# Varying a minibinder against a DUF600 family protein

The target is a DUF600 family protein from Campylobacterales, possibly a single domain of it.

Target sequence: MAVIFESLIKVDEEGKWFIELSDSLGDRTAICYDLDEYSQRVEDFGGDYGGNIDEVRWSKDENVPPHTMDEIRLEMSRHQEDIEKNKAENQN

Starting binder sequence: SRYRKEKLKLLIRIIFYIVKIMARKGQFGNLFRNMGELNKMNIAELEAFIEELKVELREAEAELARRKNQ

Every structure and binding outcome here comes from a computed prediction, not a measurement.

## Trial 1: Y17D

The starting design is our first reference. In its first helix, Y17 rests against target Q80. Relative to the reference, Y17D is predicted to make a far poorer binder.

The variant cannot be placed on the target with confidence, so there are no new contacts to read. A short, charged aspartate probably cannot supply the packing of an aromatic ring, and it also favors helices less. Y17 stays.

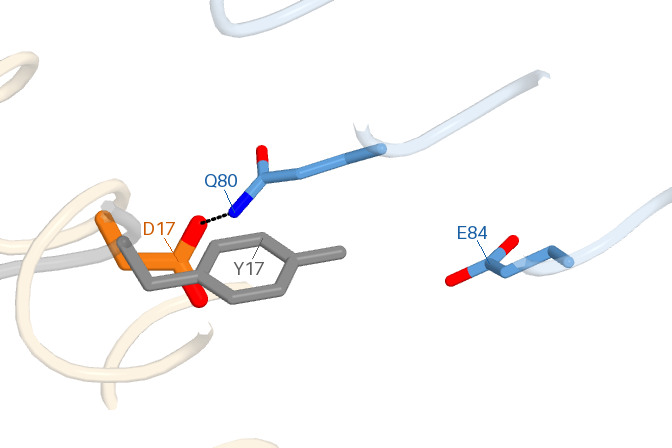
Y17D, with the old side chain in gray, the new one in orange, and target Q80 and E84 in blue. In every panel, a dashed line is a polar contact in that particular model; the description keeps to bonds found in a majority of the models.

## Trial 2: L11F

Binder L11, also in helix 1, only grazes target G51. With L11F, the binder is expected to hold the target much as the reference does.

The ring brushes target G51 and I53 without settling against either, which suggests that the extra bulk buries little surface. We keep L11.

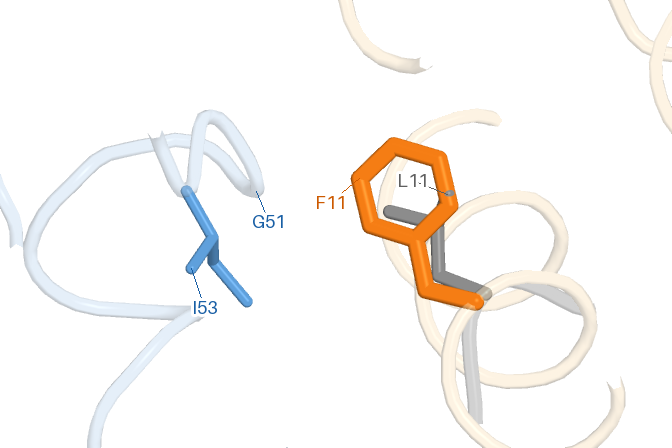
L11F beside target G51 and I53.

## Trial 3: A23I

Farther along helix 1, the binder's small A23 lies against target R73. The predicted effect of A23I on affinity is strongly beneficial.

Isoleucine keeps that contact and also reaches target M69. Binder K20 and R24 now pack against target R73, and R24 forms a salt bridge with target D70. The larger hydrophobic side chain probably fills space that alanine leaves empty, helping its neighbors settle. This variant becomes the reference.

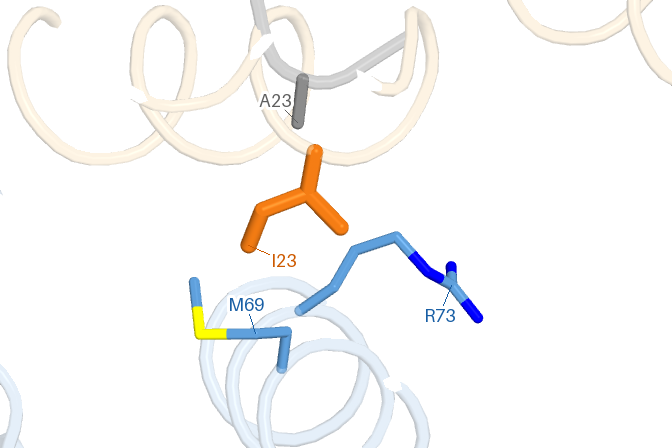
A23I with target M69 and R73.

## Trial 4: I12K+I15M+K20W

Three helix 1 residues change together. Binder I12 contacts target S39, V42 and E43, while I15 contacts target V56 and W58. Binder K20 lies along target R73, M76 and S77 and hydrogen-bonds to S77 and Q80. Should I12K+I15M+K20W be adopted, the target is expected to be held far more weakly.

No reliable bound arrangement emerges. Burying a charge at position 12 or crowding position 20 could be responsible, but the mutations cannot be judged separately. None is kept.

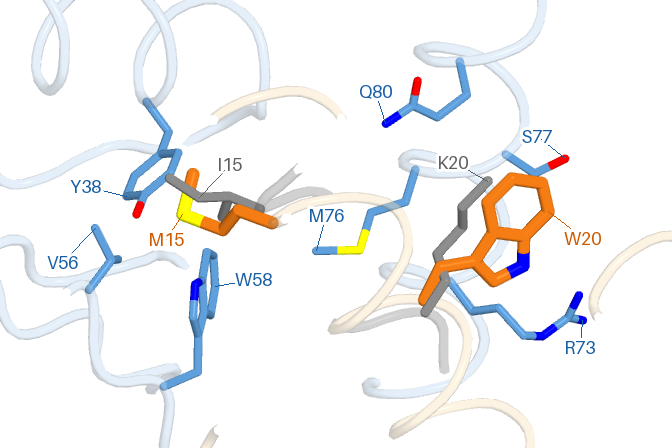
K20W and I15M among target Y38, V56, W58, R73, M76, S77 and Q80.

## Trial 5: V19I

Binder V19, in helix 1, sits against target W58 and M76. Modelled engagement of the target by the V19I variant wanes.

Isoleucine touches the same two residues, while a backbone hydrogen bond between binder G36 and target D54 disappears. The binder may shift subtly, but the local contacts do not explain the decline. V19 stays.

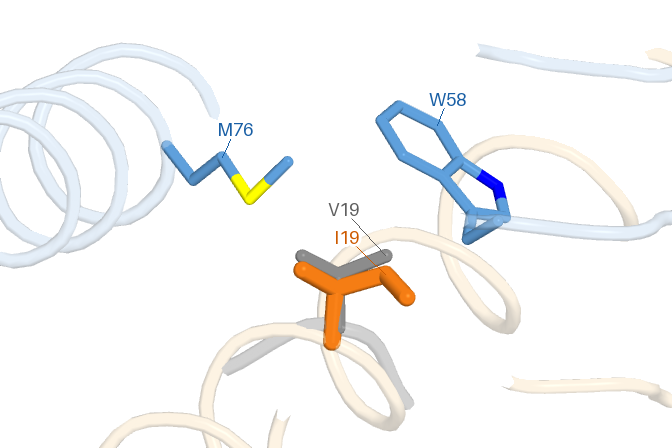
V19I with target W58 and M76.

## Trial 6: K20Q

Binder K20 now changes alone. It packs against target R73, M76 and S77, with hydrogen bonds to S77 and Q80. Here's the takeaway for K20Q: predicted binding improves.

Glutamine keeps the packing but loses the hydrogen bonds, and binder E51 comes close to the like-charged target E84. A plausible reason for the gain despite these costs is that glutamine removes a positive charge beside target R73 without adding bulk. K20Q joins the reference.

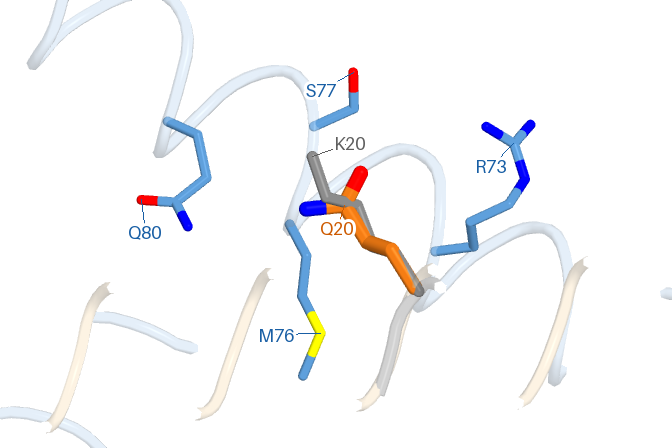
K20Q with target R73, M76, S77 and Q80.

## Trial 7: G36N

G36, in the binder's second helix, shares a backbone hydrogen bond with target D54. Relative to the reference, G36N gives an equivalent binder in the prediction.

Asparagine only skims target D54. Binder R33 gains packing and a backbone hydrogen bond with target V56, and binder M35 gains contact with target I53, but binder F16 loses target Q80. These shifts may cancel out. We keep G36.

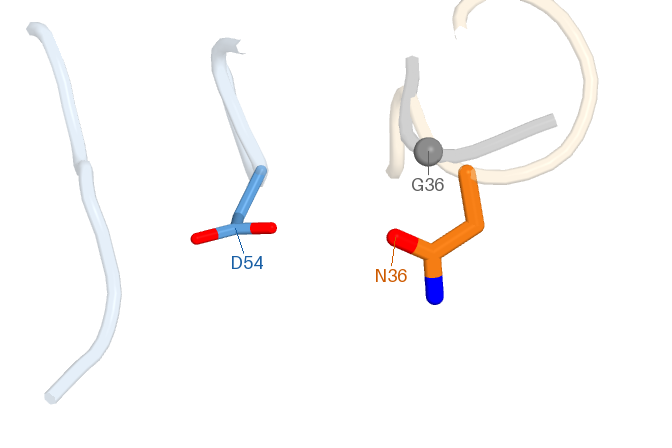
G36N beside target D54.

## Trial 8: E47Q

In the binder's third helix, E47 makes marginal contact with target K87. As for E47Q, the variant is predicted to bind about as well as the reference.

Glutamine meets K87 just as lightly, so the negative charge seems to contribute little here. The reference is unchanged.

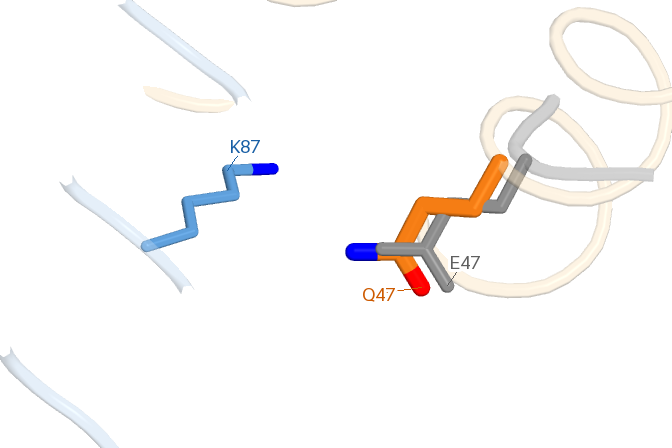
E47Q near target K87.

## Trial 9: K9H

Binder K9, in helix 1, packs against target E43 and forms a salt bridge with it. No appreciable effect on affinity is expected from K9H.

Histidine preserves the packing and offers E43 a hydrogen bond, apparently an adequate substitute for the charge pair. K9 stays.

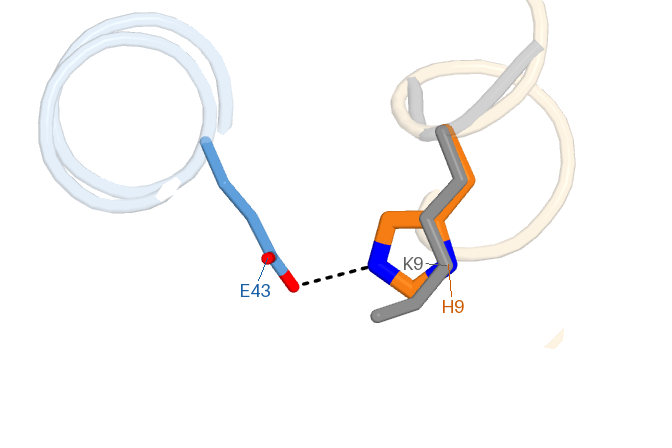
K9H with target E43.

## Trial 10: R24L

Binder R24, in helix 1, forms a salt bridge with target D70 but also lies against the positively charged target R73. Should R24L be adopted, the target is predicted to be held about equally tightly.

Leucine retains the packing against R73. Removing an attraction and a repulsion together probably leaves little net change. R24L is not carried forward.

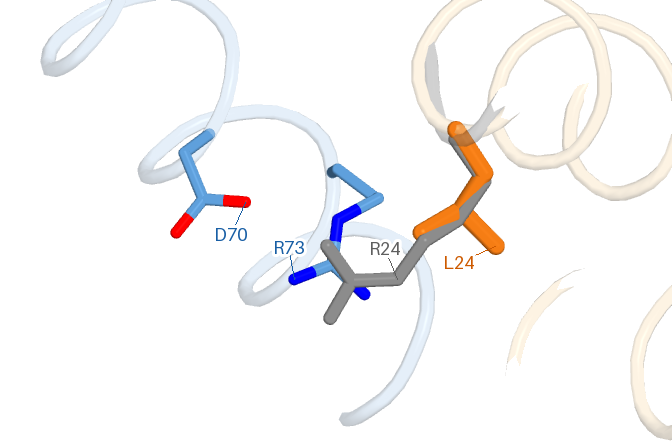
R24L with target D70 and R73.

## Trial 11: N34P

N34, in the binder's strand, just reaches target D54. Computed engagement of the target by the N34P variant remains essentially unchanged.

Proline makes the same glancing contact, and its rigid backbone seems to be tolerated without helping. We keep N34.

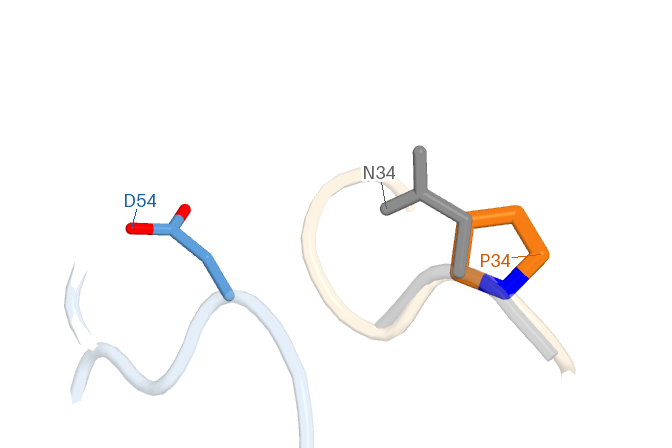
N34P beside target D54.

## Trial 12: R33I

The neighboring strand residue, binder R33, has no consistent contact with the target in the reference. The takeaway for R33I is that predicted binding improves.

Isoleucine packs against target V56 and shares a backbone hydrogen bond with it, while binder M35 gains packing against target I53 and D54. In exchange, binder F16, G36 and N39 lose contacts with target Q80, D54 and N52, respectively.

Beta-branched residues favor strands, so isoleucine may steady the pairing with the target's strand. Similar V56 contacts bring no net gain in trial 7, so they are probably not the whole explanation. R33I enters the reference.

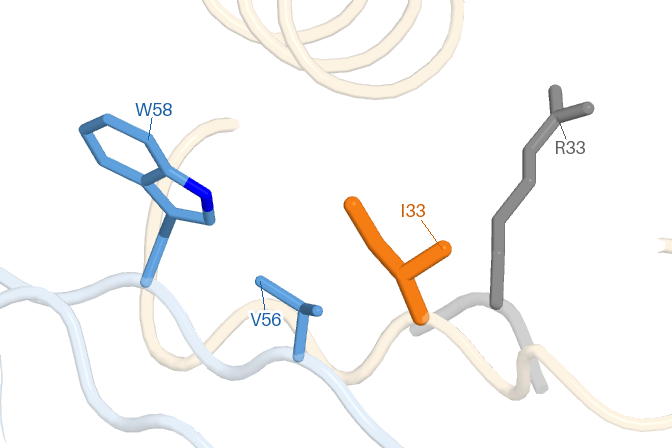
R33I with target V56 and W58.

## Trial 13: F32V

Binder F32, also in the strand, lies across target E55 and R57. Relative to the reference, F32V is predicted to make an equivalent binder.

Valine touches the same pair, suggesting that this contact does not need a large ring. The reference retains F32.

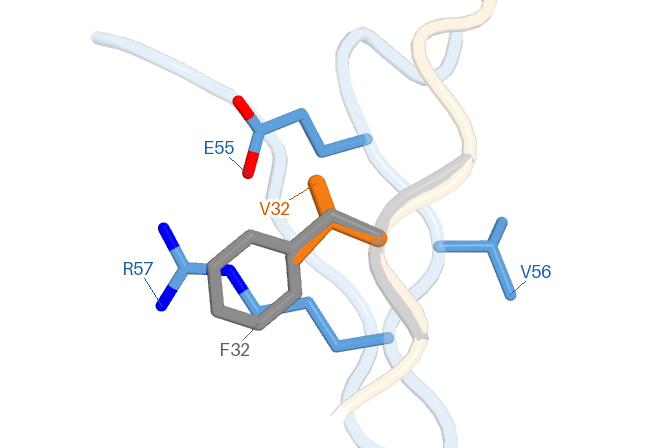
F32V beside target E55, V56 and R57.

## Trial 14: V19Y+N30T+K54Y

Binder V19 packs against target W58 and M76, loop residue N30 grazes target W58 and S59, and K54 in helix 3 forms a salt bridge with target E84. With V19Y+N30T+K54Y, modelled binding is much like that of the reference.

Binder Y19 reaches target I9, W58, M69, I72, R73 and M76 and hydrogen-bonds to the M69 backbone. Binder T30 remains peripheral, Y54 has no lasting target contact, and F28 loses its packing against target W58, S59 and K60. Gains may offset losses, and position 19 can evidently accommodate a larger residue in this combination. The set is not kept.

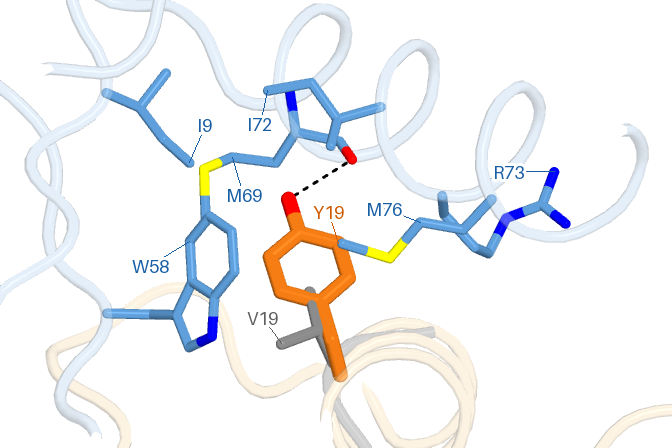
V19Y among target I9, W58, M69, I72, R73 and M76.

## Trial 15: A44K

Binder A44, in helix 3, makes no sustained contact with the target. The expected effect of A44K on affinity is negligible.

Lysine finds no partner either, probably because the position lies away from the interface. A44 stays.

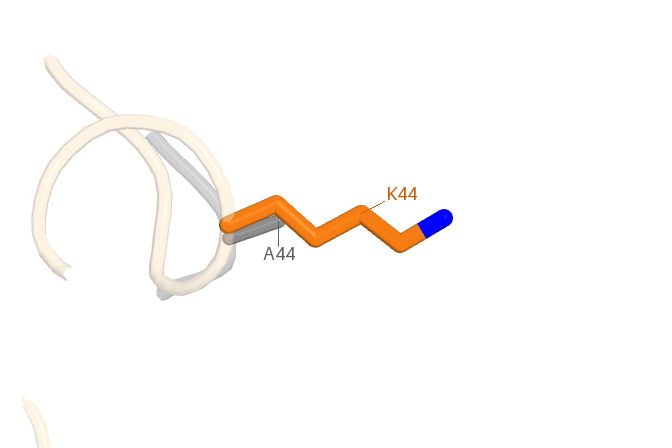
A44K, with no target residue near enough to draw.

## Trial 16: L31R+F32M+N34F

All three mutations fall in the binder's strand. L31 packs against target W58 and shares a backbone hydrogen bond with it, F32 contacts target E55 and R57, and N34 brushes target D54. Should L31R+F32M+N34F be adopted, the target is expected to be held more weakly.

Binder R31 loses its hold on the target, M32 keeps the old contacts, and F34 rests against target E55. Losing the anchor at target W58 is the likeliest cause, although L31R is not tested alone. The reference stands.

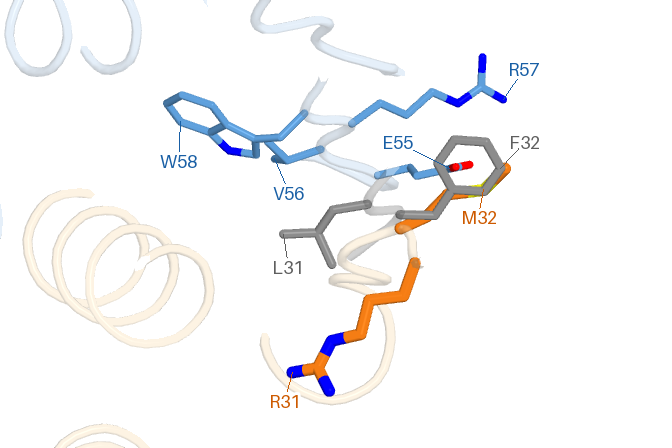
F32M and L31R with target E55, V56, R57 and W58.

## Trial 17: F28M

From a binder loop, F28 contacts target I9, W58, S59, K60 and M69. Predicted engagement of the target by the F28M variant persists at about the same level.

Methionine keeps only target W58 and M69, which suggests that covering this hydrophobic pair is the position's main job. We keep F28.

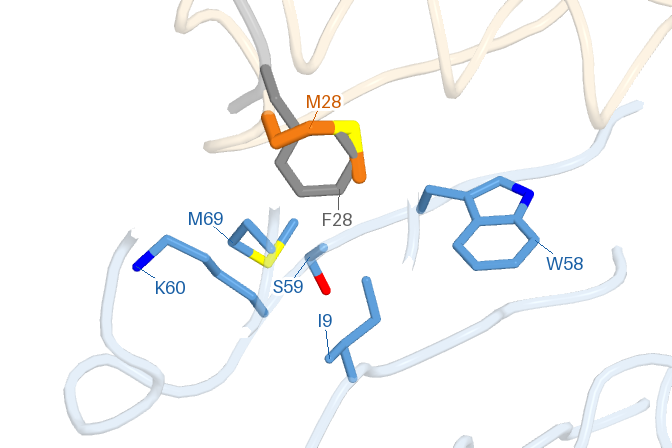
F28M among target I9, W58, S59, K60 and M69.

## Trial 18: R24A+F32V+K68R

In the current reference, binder R24 lies against the like-charged target R73, F32 contacts target E55 and R57, and K68, late in helix 3, has no regular target partner. Here's the takeaway for R24A+F32V+K68R: computed binding improves.

Binder A24 only skims target R73, and V32 keeps the strand contacts. Binder R68 forms a salt bridge with target D70, though it also approaches R73. Binder R13 and Q20 gain hydrogen bonds to target Q80, while Q20 loses its packing against target S77.

F32V alone makes little difference in trial 13, so the gain plausibly comes from rearranging the charges around target D70 and R73. Neither R24A nor K68R can be credited individually. All three mutations enter the reference.

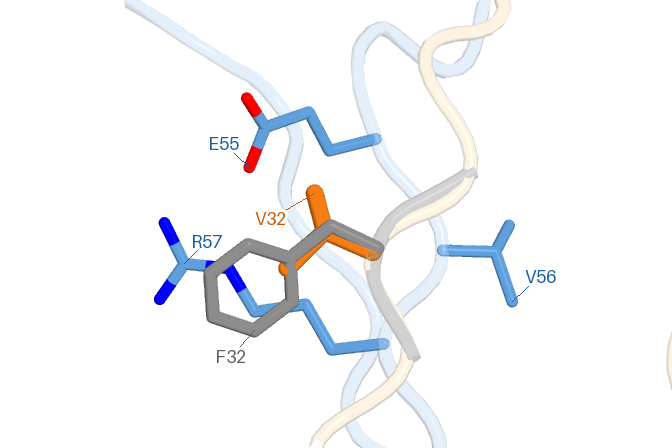
F32V with target E55, V56 and R57.

## Trial 19: L8M+L11K+R13Q

In helix 1, binder L8 contacts target E43 and G46, and L11 grazes target G51. Binder R13 hydrogen-bonds to target Q80, packs against I83 and forms a salt bridge with E84. Relative to the reference, L8M+L11K+R13Q is predicted to give an equivalent binder.

Binder M8 additionally reaches target G51 and I53, and K11 hydrogen-bonds to the G51 backbone. Binder Q13 keeps the I83 packing and the backbone hydrogen bond to Q80, but gives up the other bond to Q80 and the salt bridge. Binder K9 and I33 also lose packing. The changes may balance, and the set is not adopted.

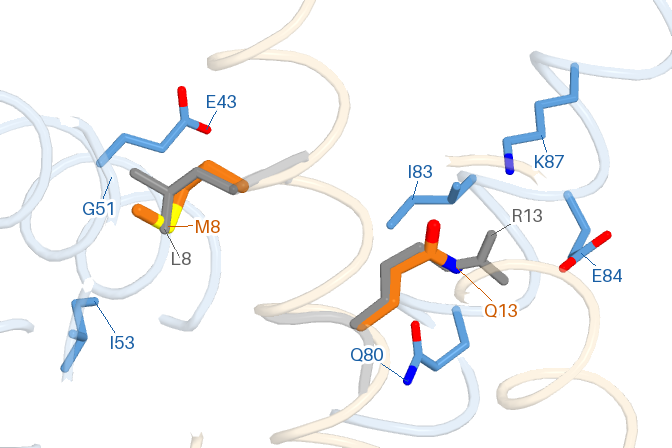
L8M and R13Q with target E43, G51, I53, Q80, I83, E84 and K87.

## The best design

The trial 18 variant ranks highest. It carries K20Q+A23I+R24A+F32V+R33I+K68R and is predicted to bind far better than the start, with a confidently modelled interface.

Final binder sequence: SRYRKEKLKLLIRIIFYIVQIMIAKGQFGNLVINMGELNKMNIAELEAFIEELKVELREAEAELARRRNQ

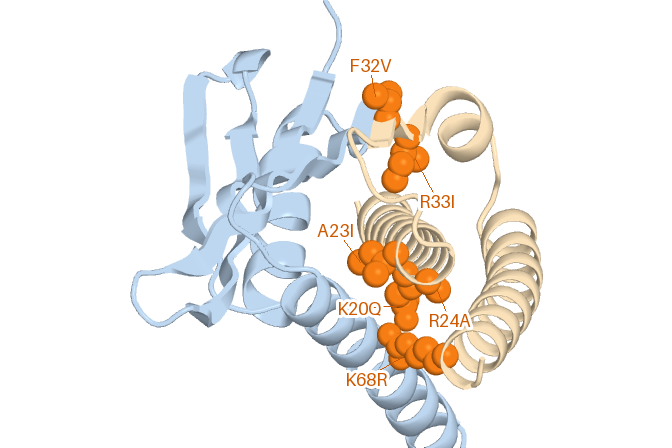
The final complex, with the target in pale blue, the binder in pale orange, and side chains that differ from the start as orange spheres.

## What this target wants from a binder

The predictions favor a hydrophobic face on binder helix 1. Its I12, I15, F16 and V19 cover a target surface that includes Y38, V42, V56, W58 and M76. Isoleucine at binder position 23 extends that face to target M69, and aromatic Y17 rests on target Q80. Beside target R73, neutral glutamine is preferred to lysine at binder position 20.

They also favor backbone pairing along target D54 to W58, supported by hydrophobic side chains at binder positions 31, 33 and 35. Phenylalanine or methionine at binder position 28 covers target W58 and M69. Around the edge, binder K9, R13 and R68 pair with target E43, E84 and D70, respectively, although individual salt bridges often appear replaceable. Binder positions 11, 32, 44 and 47 tolerate the single mutations tried.

The predictions argue against aspartate at binder position 17 and isoleucine at 19. Less certainly, since the evidence comes from combined mutations, they also argue against placing a charge at the packed positions 12 and 31.